Nanobody designs against a phage minor capsid protein from Paenibacillaceae

Target sequence: MTRNVKRRVRNAVRKVTAESMRANMAKGVNGRRTINRDILARLRKTLGDSLNTGIIDAAGRRWKPEVYVDMITRTKMMFAHMEGTINEAVAREVYYGRISRHGAKDACRLWEGRIVKLTPDAPGDYPYLEDLRGRRDIFHPRCRHLVSPVRTPE

Starting nanobody, numbered sequentially along the chain: QVQLVESGGRLVQTGGSLRLSCAASGDTSSIDNMGWFRQAPGKEREFVAAIRLREGSTYYADSVAGRFTISRDNAKNTVALQMNSLKPEDTAIYYCAALTGRSSPSDRIYWGQGTQVTVSS

In silico complex, binder last:
Amino acid sequence: MTRNVKRRVRNAVRKVTAESMRANMAKGVNGRRTINRDILARLRKTLGDSLNTGIIDAAGRRWKPEVYVDMITRTKMMFAHMEGTINEAVAREVYYGRISRHGAKDACRLWEGRIVKLTPDAPGDYPYLEDLRGRRDIFHPRCRHLVSPVRTPE
Amino acid sequence: QVQLVESGGRLVQTGGSLRLSCAASGDTSSIDNMGWFRQAPGKEREFVAAIRLREGSTYYADSVAGRFTISRDNAKNTVALQMNSLKPEDTAIYYCAALTGRSSPSDRIYWGQGTQVTVSS
């Protein structure tokens, strides 16, 4: 299987996922199972038999389509929920957060419990949350870490 | 920039002990966390132990708790991992890691080159 075919499949999954999530959330549908079903149905129409061999990620691992789609939608829903939590905190003048602890087995373990800034101009020598998201040092697709607002950094 | 150099990996018998060392150089005042990860053949790199340098607090993976001890030598910017009661399952390349805590653009994890630990049956 060539690199070009693998990339085309991943791009189709990304595009269909974004379209389905926008459409369903605009209608007030936020159930992950329903959105996953819609994405998989659209992917079967777009990719046909290409989907039967699974989805190959950038690291070369093969995924069942339903598992890959569920991973992506879970990550996107987690980010949307976290964004709402952050916006509410900033509206109440809370400008710091703490990265959740799960006992991660990967490099995210070093980030657990760290204080982050919710706005770039908040005082203190703490990393800014959106910079971490941009670099994907943590909050990667398989990451389950959340940020809990805290009024004072400690 | 931070550079990390591991040392001390070697062949050791089951039940034996081994001490790994990681020396940090460069912008070492920016380091907030230091720790150890390991990667066995065919497996993903996994967390072993870490120390928060400001507080001195340590934390461990469940698989090594009670057998491994991470410690710090403040005078040398060195972190050590004392590994006791070694098992064949501990065989891996051990990597030192350091997380900086200065500012968002520069905060990242730095990695060493790794040192091989082999525990024979």

All structures and effects on binding described here are computed predictions, and none has been tested experimentally.

1. S103A, in CDR3, ranked about level with the starting sequence. The serine had only grazed target D125, while the alanine rested against target Y126 and P127. That small nonpolar contact brought no evident benefit, so the starting nanobody remained the parent sequence.

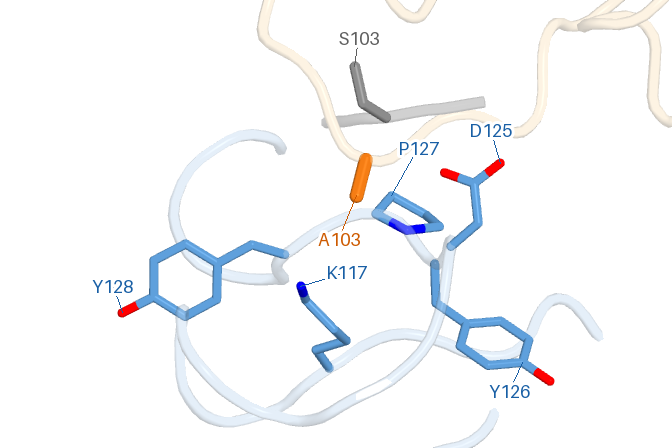
S103A near target D125, Y126 and P127, with the old side chain in gray, the new one in orange and target residues in blue. Each close-up shows one of several predicted models, with close polar atoms joined by dashes; the description keeps to bonds found in a majority of the models.

2. The CDR3 pair L99F/I109L ranked far lower than the parent sequence. Binder L99 had nestled against target L110, W111 and R114, and binder I109 against target A107 and L110. The altered nanobody could not be placed reliably on the target. A poor fit on this largely hydrophobic patch was plausible, but the design could not show which change was responsible.

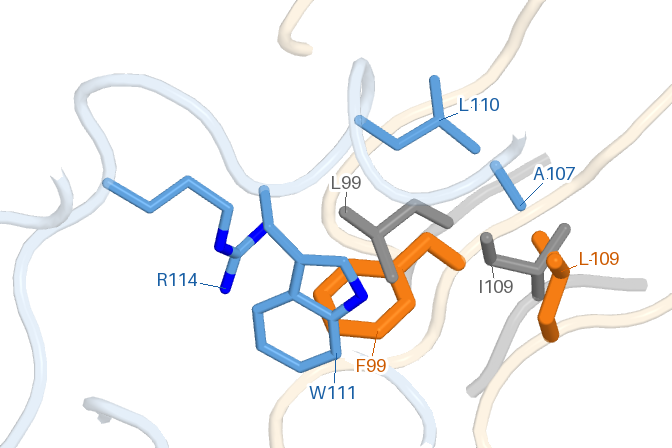
L99F/I109L with target A107, L110, W111 and R114.

3. S104T left predicted binding essentially unchanged. This CDR3 serine had lain against target D131 and shared a backbone hydrogen bond with target R135, whereas threonine made no consistent contact. Those interactions apparently contributed little, and the serine was kept.

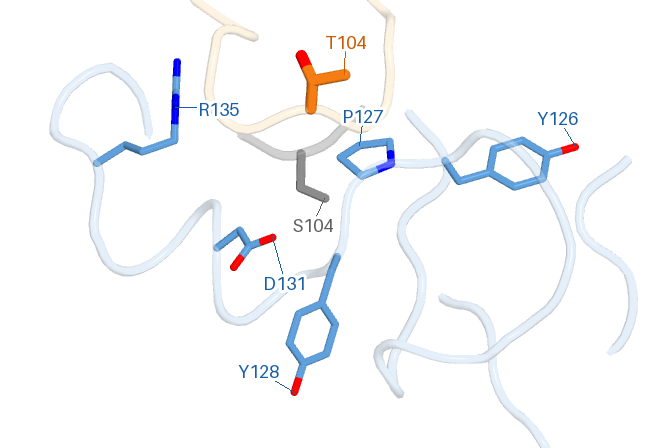
S104T with target Y126, P127, Y128, D131 and R135.

4. S104Y also ranked alongside the parent sequence. The tyrosine traded the serine's contacts with target D131 and R135 for packing against target Y126, P127 and Y128. In CDR2, binder R52 lost its hydrogen bond to the backbone of target E112. Gains and losses may have canceled, or position 104 may simply have mattered little.

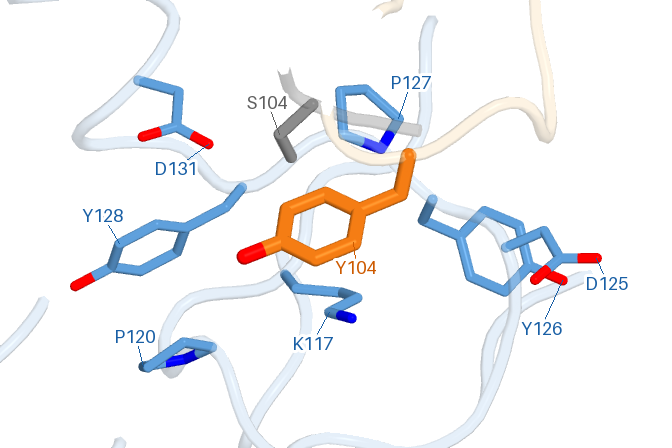
S104Y with target Y126, P127, Y128 and D131.

5. L99Y was predicted to impair binding severely. Leucine had fitted against target L110, W111 and R114, but with tyrosine there was no dependable model of the complex. Since this was a lone change, position 99 itself was sensitive, most likely because the space could not accommodate a large, rigid ring.

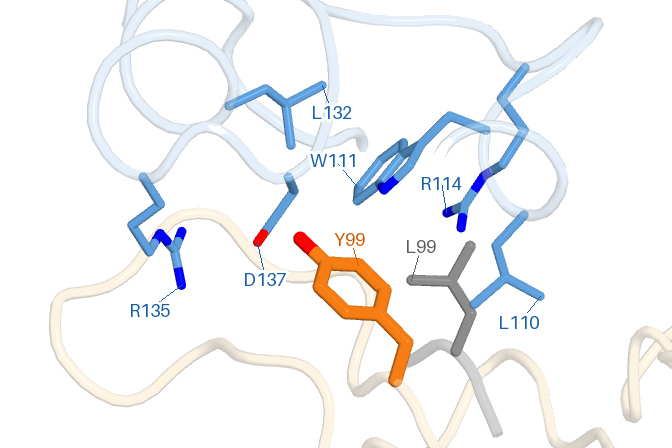
L99Y with target L110, W111, R114, R135 and D137.

6. G101I, in CDR3, was predicted to improve binding. Glycine, which has no side chain, had only brushed target R114 and D125. Isoleucine reached target W111 and P127, whose rings are good partners for a branched hydrocarbon. It probably extended the hydrophobic contact that binder L99 already made with target W111. This design became the parent sequence.

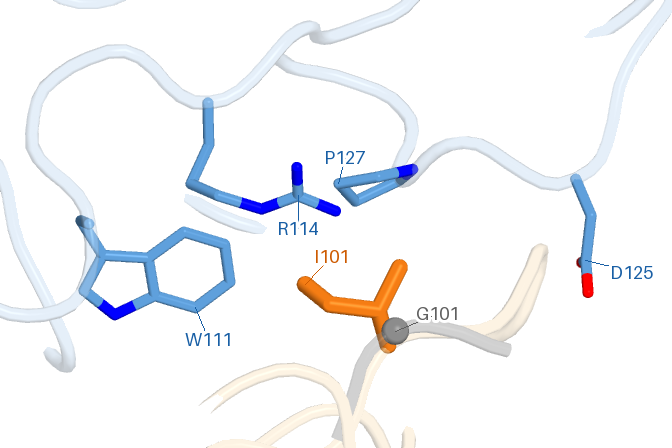
G101I with target W111, R114, D125 and P127.

7. N33R, in CDR1, ranked lower than the new parent sequence. Arginine preserved the asparagine's packing and hydrogen bond with target L110 and added a bond to the backbone of target E112. Binder Y59 also gained a hydrogen bond to the backbone of target R109. However, binder I101 moved from target W111 and P127 onto R114, and that rearrangement may have cost more than the extra bonds returned.

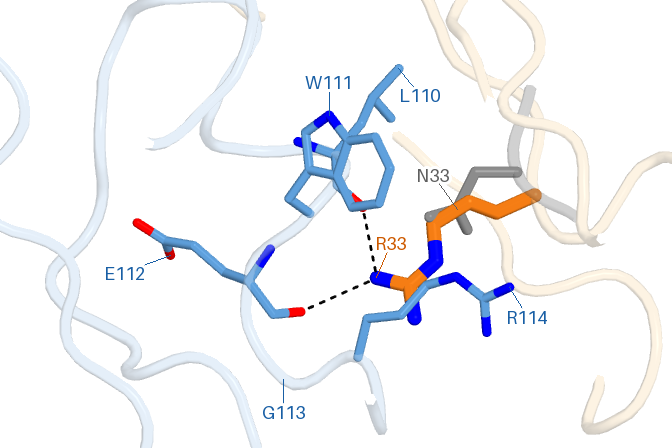
N33R with target L110, W111, E112 and R114.

8. I101G/S103D was expected to reduce affinity. Restoring glycine removed the packing against target W111 and P127, and binder P105 lost its backbone hydrogen bond to target R135. Like the serine before it, D103 made only marginal contact with target D125, though it now brought a like charge. Losing the isoleucine was a likely cause, given design 6, but the aspartate could have contributed.

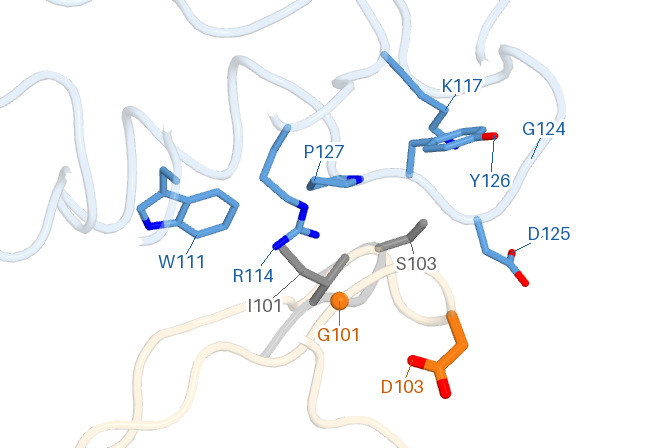
I101G/S103D with target W111, R114, D125 and P127.

9. With N33R/E55R, the nanobody was predicted to bind worse. In CDR2, E55 had made no lasting contact, and its replacement formed a salt bridge with target E154. Binder R33 hydrogen-bonded to the backbone of target L110 and E112 but no longer packed against L110. Binder D32 lost its salt bridge to target R114, and I101 again left target W111 for R114. The new charge pair was evidently not enough to rescue N33R.

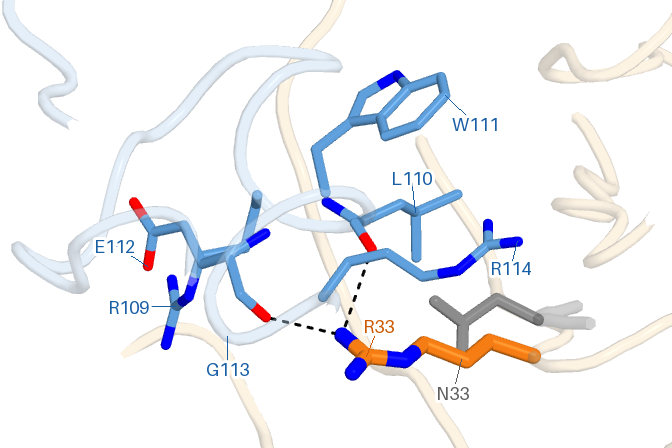
N33R with target L110, W111, E112 and R114.

10. S106N made no appreciable difference to the ranking. This CDR3 serine had just skimmed target R135, and asparagine found no regular partner. With little to lose or gain there, the parent sequence still carried only G101I.

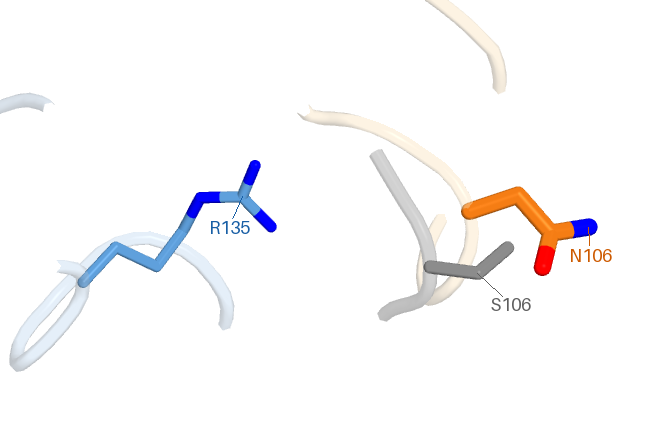
S106N beside target R135.

11. For R52D, the expected affinity was about that of the parent sequence. Binder R52 had sat close to the like-charged target R114, and aspartate turned that pairing into a salt bridge. The contacts did not explain why this failed to help, although exposed salt bridges often gain little over interactions with water. The change was not kept.

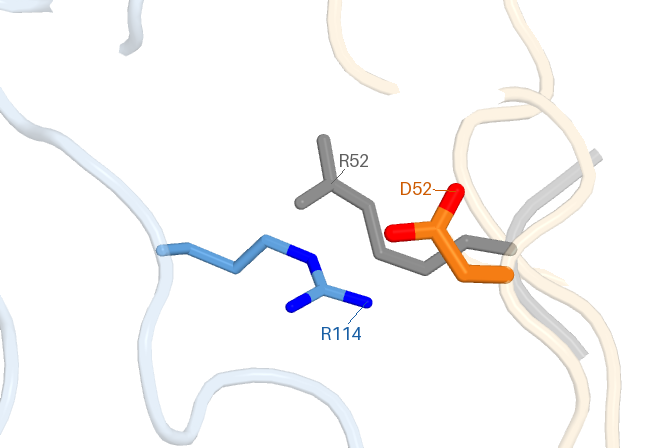
R52D beside target R114.

12. R52N/D107S was expected to enhance affinity. Neutral N52 made only slight contact with target R114, removing the pairing of positive charges. In CDR3, S107 retained the aspartate's backbone hydrogen bond to target R135. Binder I101 gained packing against target R114 and binder S103 against target D125, while binder P105 lost its bond to target R135. CDR3 may have settled more favorably, but neither change was tried alone, and design 11 suggested that relieving repulsion was not sufficient. Both joined G101I in the parent sequence.

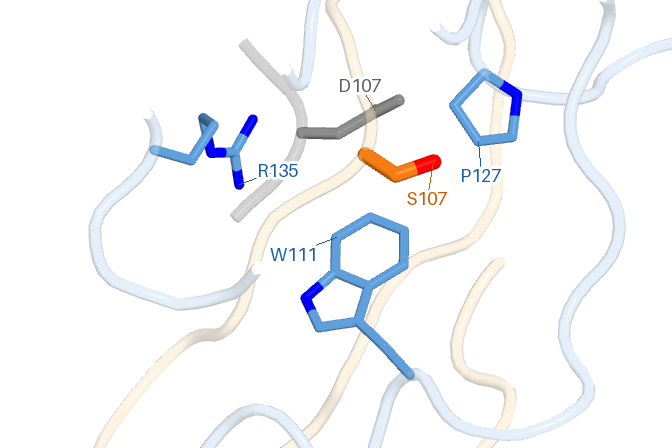
D107S with target W111, P127 and R135.

13. N33S/S103I ranked far below this parent sequence. The shorter S33 hydrogen-bonded to target R114 but gave up the asparagine's bond and packing with target L110. Binder S103 had by now formed side-chain and backbone hydrogen bonds with target D125; isoleucine still touched that residue but made neither bond. Binder I101 also lost its contact with target R114. Losing either set of polar interactions could have been costly, and their effects could not be separated.

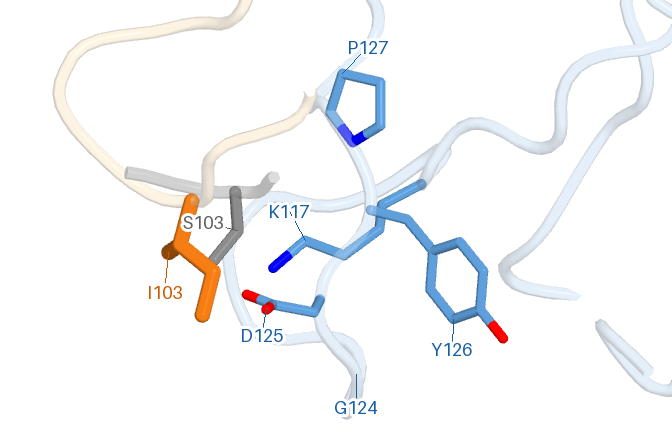
S103I with target K117, D125, Y126 and P127.

14. L99F was predicted to bind much worse. In place of leucine's packing against target L110, W111 and R114, there was again no trustworthy bound arrangement. Phenylalanine lacks tyrosine's hydroxyl, so the ring's bulk or shape was the likelier problem for both. This change could also have accounted for design 2, leaving the effect of I109L unknown.

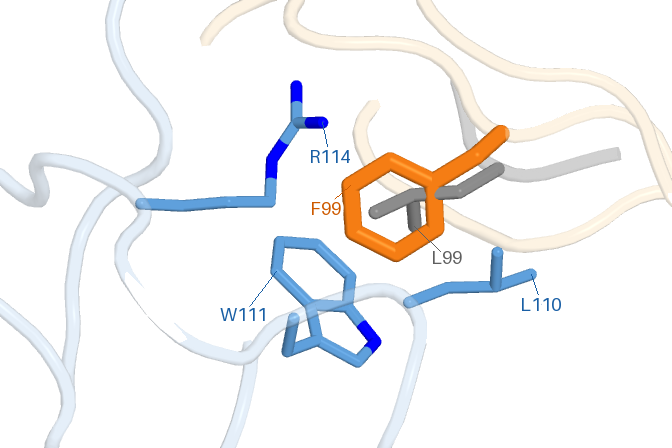
L99F with target L110, W111 and R114.

15. N33R/L53V ranked about even with the parent sequence. Position 53, in CDR2, stayed clear of the target with either residue. Binder R33 kept the interactions with target L110, bonded to the backbone of target E112 and lay against target R114, at the price of like charges nearby in target R101 and R114. Binder Y59 gained contact with target R109, and I109 shifted from target D137 to W111. Arginine may have been easier to tolerate with binder R52 gone, though D107S or L53V could also have mattered. The pair was not adopted.

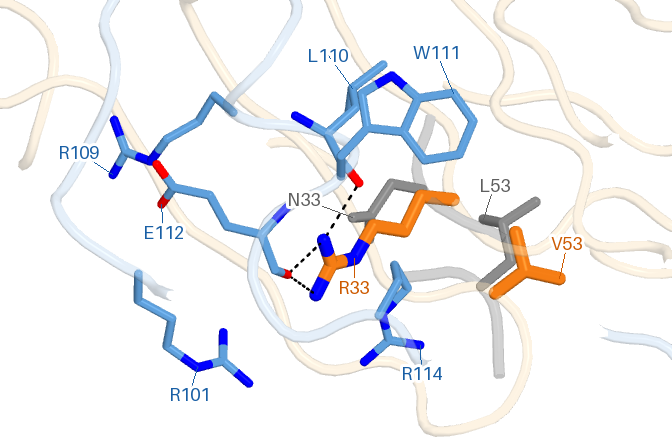
N33R/L53V with target R101, L110, E112 and R114.

16. L99Q was predicted to impair binding, though less drastically than the aromatic changes. Glutamine maintained leucine's packing against target L110, W111 and R114 and added hydrogen bonds to R114 and the L110 backbone. However, binder N33 lost its hold on target L110, binder F47 lost its packing against target K105, and binder R108 came near the like-charged target R135. The flexible side chain seemed to fit, but its amide may have displaced N33 and suited the hydrophobic patch less well.

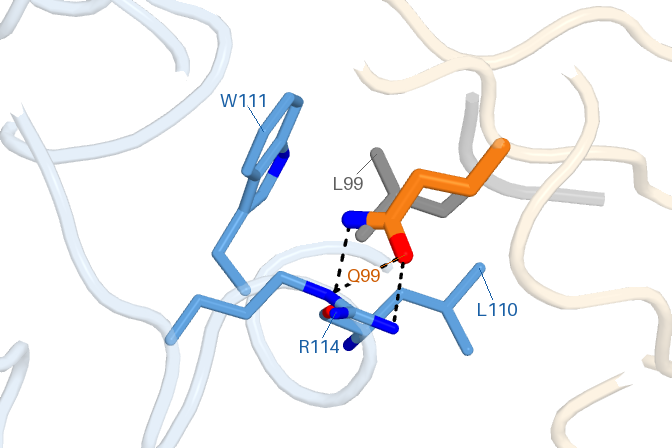
L99Q with target L110, W111 and R114.

17. T100V had no clear effect on predicted binding. Neither residue made a persistent target contact in this background, so replacing a hydroxyl with a methyl group at this CDR3 position changed little. Binder Y59 gained packing against target R109 without lifting the ranking.

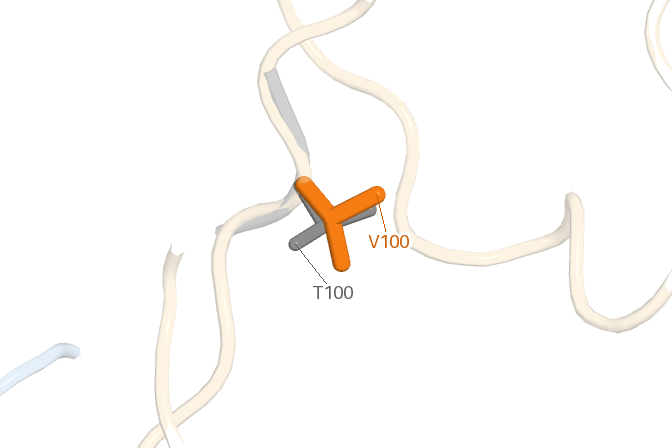
T100V, with no target residue close enough to be drawn.

18. S29F, in CDR1, ranked much the same as the parent sequence. Neither serine nor phenylalanine engaged the target consistently, so the added hydrophobic surface apparently had nothing to pair with. The change was not retained.

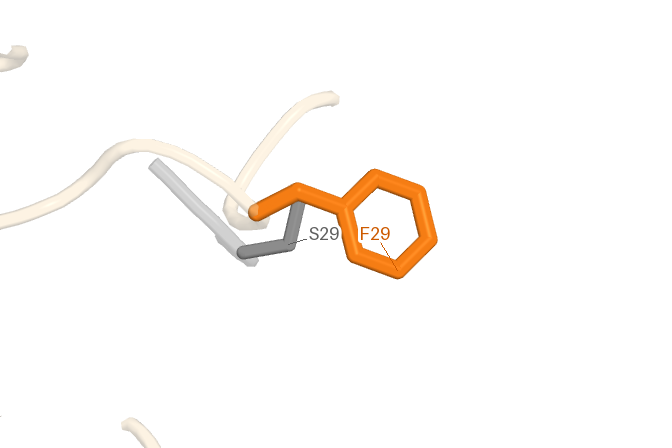
S29F, with no target residue near enough to be shown.

The best sequence overall was design 12, carrying R52N/G101I/D107S. It ranked far higher than the starting nanobody, although its modeled interface was only moderately confident.

Final nanobody: QVQLVESGGRLVQTGGSLRLSCAASGDTSSIDNMGWFRQAPGKEREFVAAINLREGSTYYADSVAGRFTISRDNAKNTVALQMNSLKPEDTAIYYCAALTIRSSPSSRIYWGQGTQVTVSS

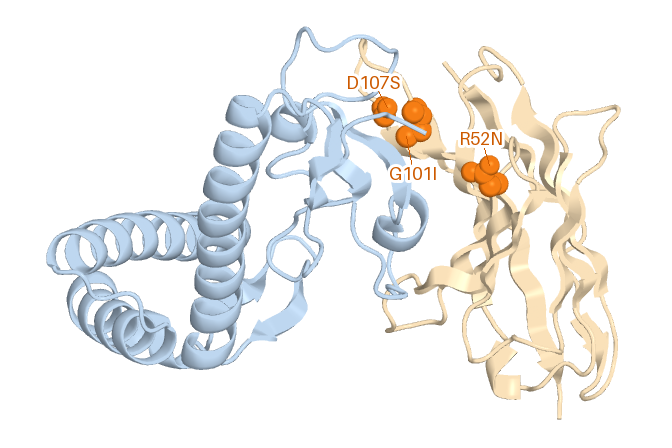
The whole final complex, with the target in pale blue, the binder in pale orange and the side chains that differ from the start as orange spheres.

For this target, the predictions favored aliphatic side chains against the patch formed by target A107, L110, W111 and R114. Leucine at binder position 99 was preferred to every replacement tried, and isoleucine at 101 was the only change shown to help on its own. Binder I109 and framework residues F37 and W111 covered the A107 side of the patch, while framework F47 met target K105 and R109. None of those supporting positions was varied alone.

Around this core, the favored design used short polar side chains: binder D32 paired with target R114, N33 bonded to the backbone of target L110, and S103 bonded to target D125. Neutral N52 and S107 were favored as a pair, with the S107 backbone bonding to target R135. In the framework, E44 formed salt bridges with target R61 and R142, and the Y60 backbone bonded to target R109, though neither position was changed.

The predictions argued most strongly against aromatic rings at binder position 99 and against N33S/S103I together. They also disfavored glutamine at 99 and a return to glycine at 101, while designs with arginine at 33 were at best neutral. The changes tried at binder positions 29, 100, 104 and 106 offered nothing. Extra hydrogen bonds and salt bridges were no guarantee of a higher rank, especially when they came with disturbances to the contacts around target L110 and W111.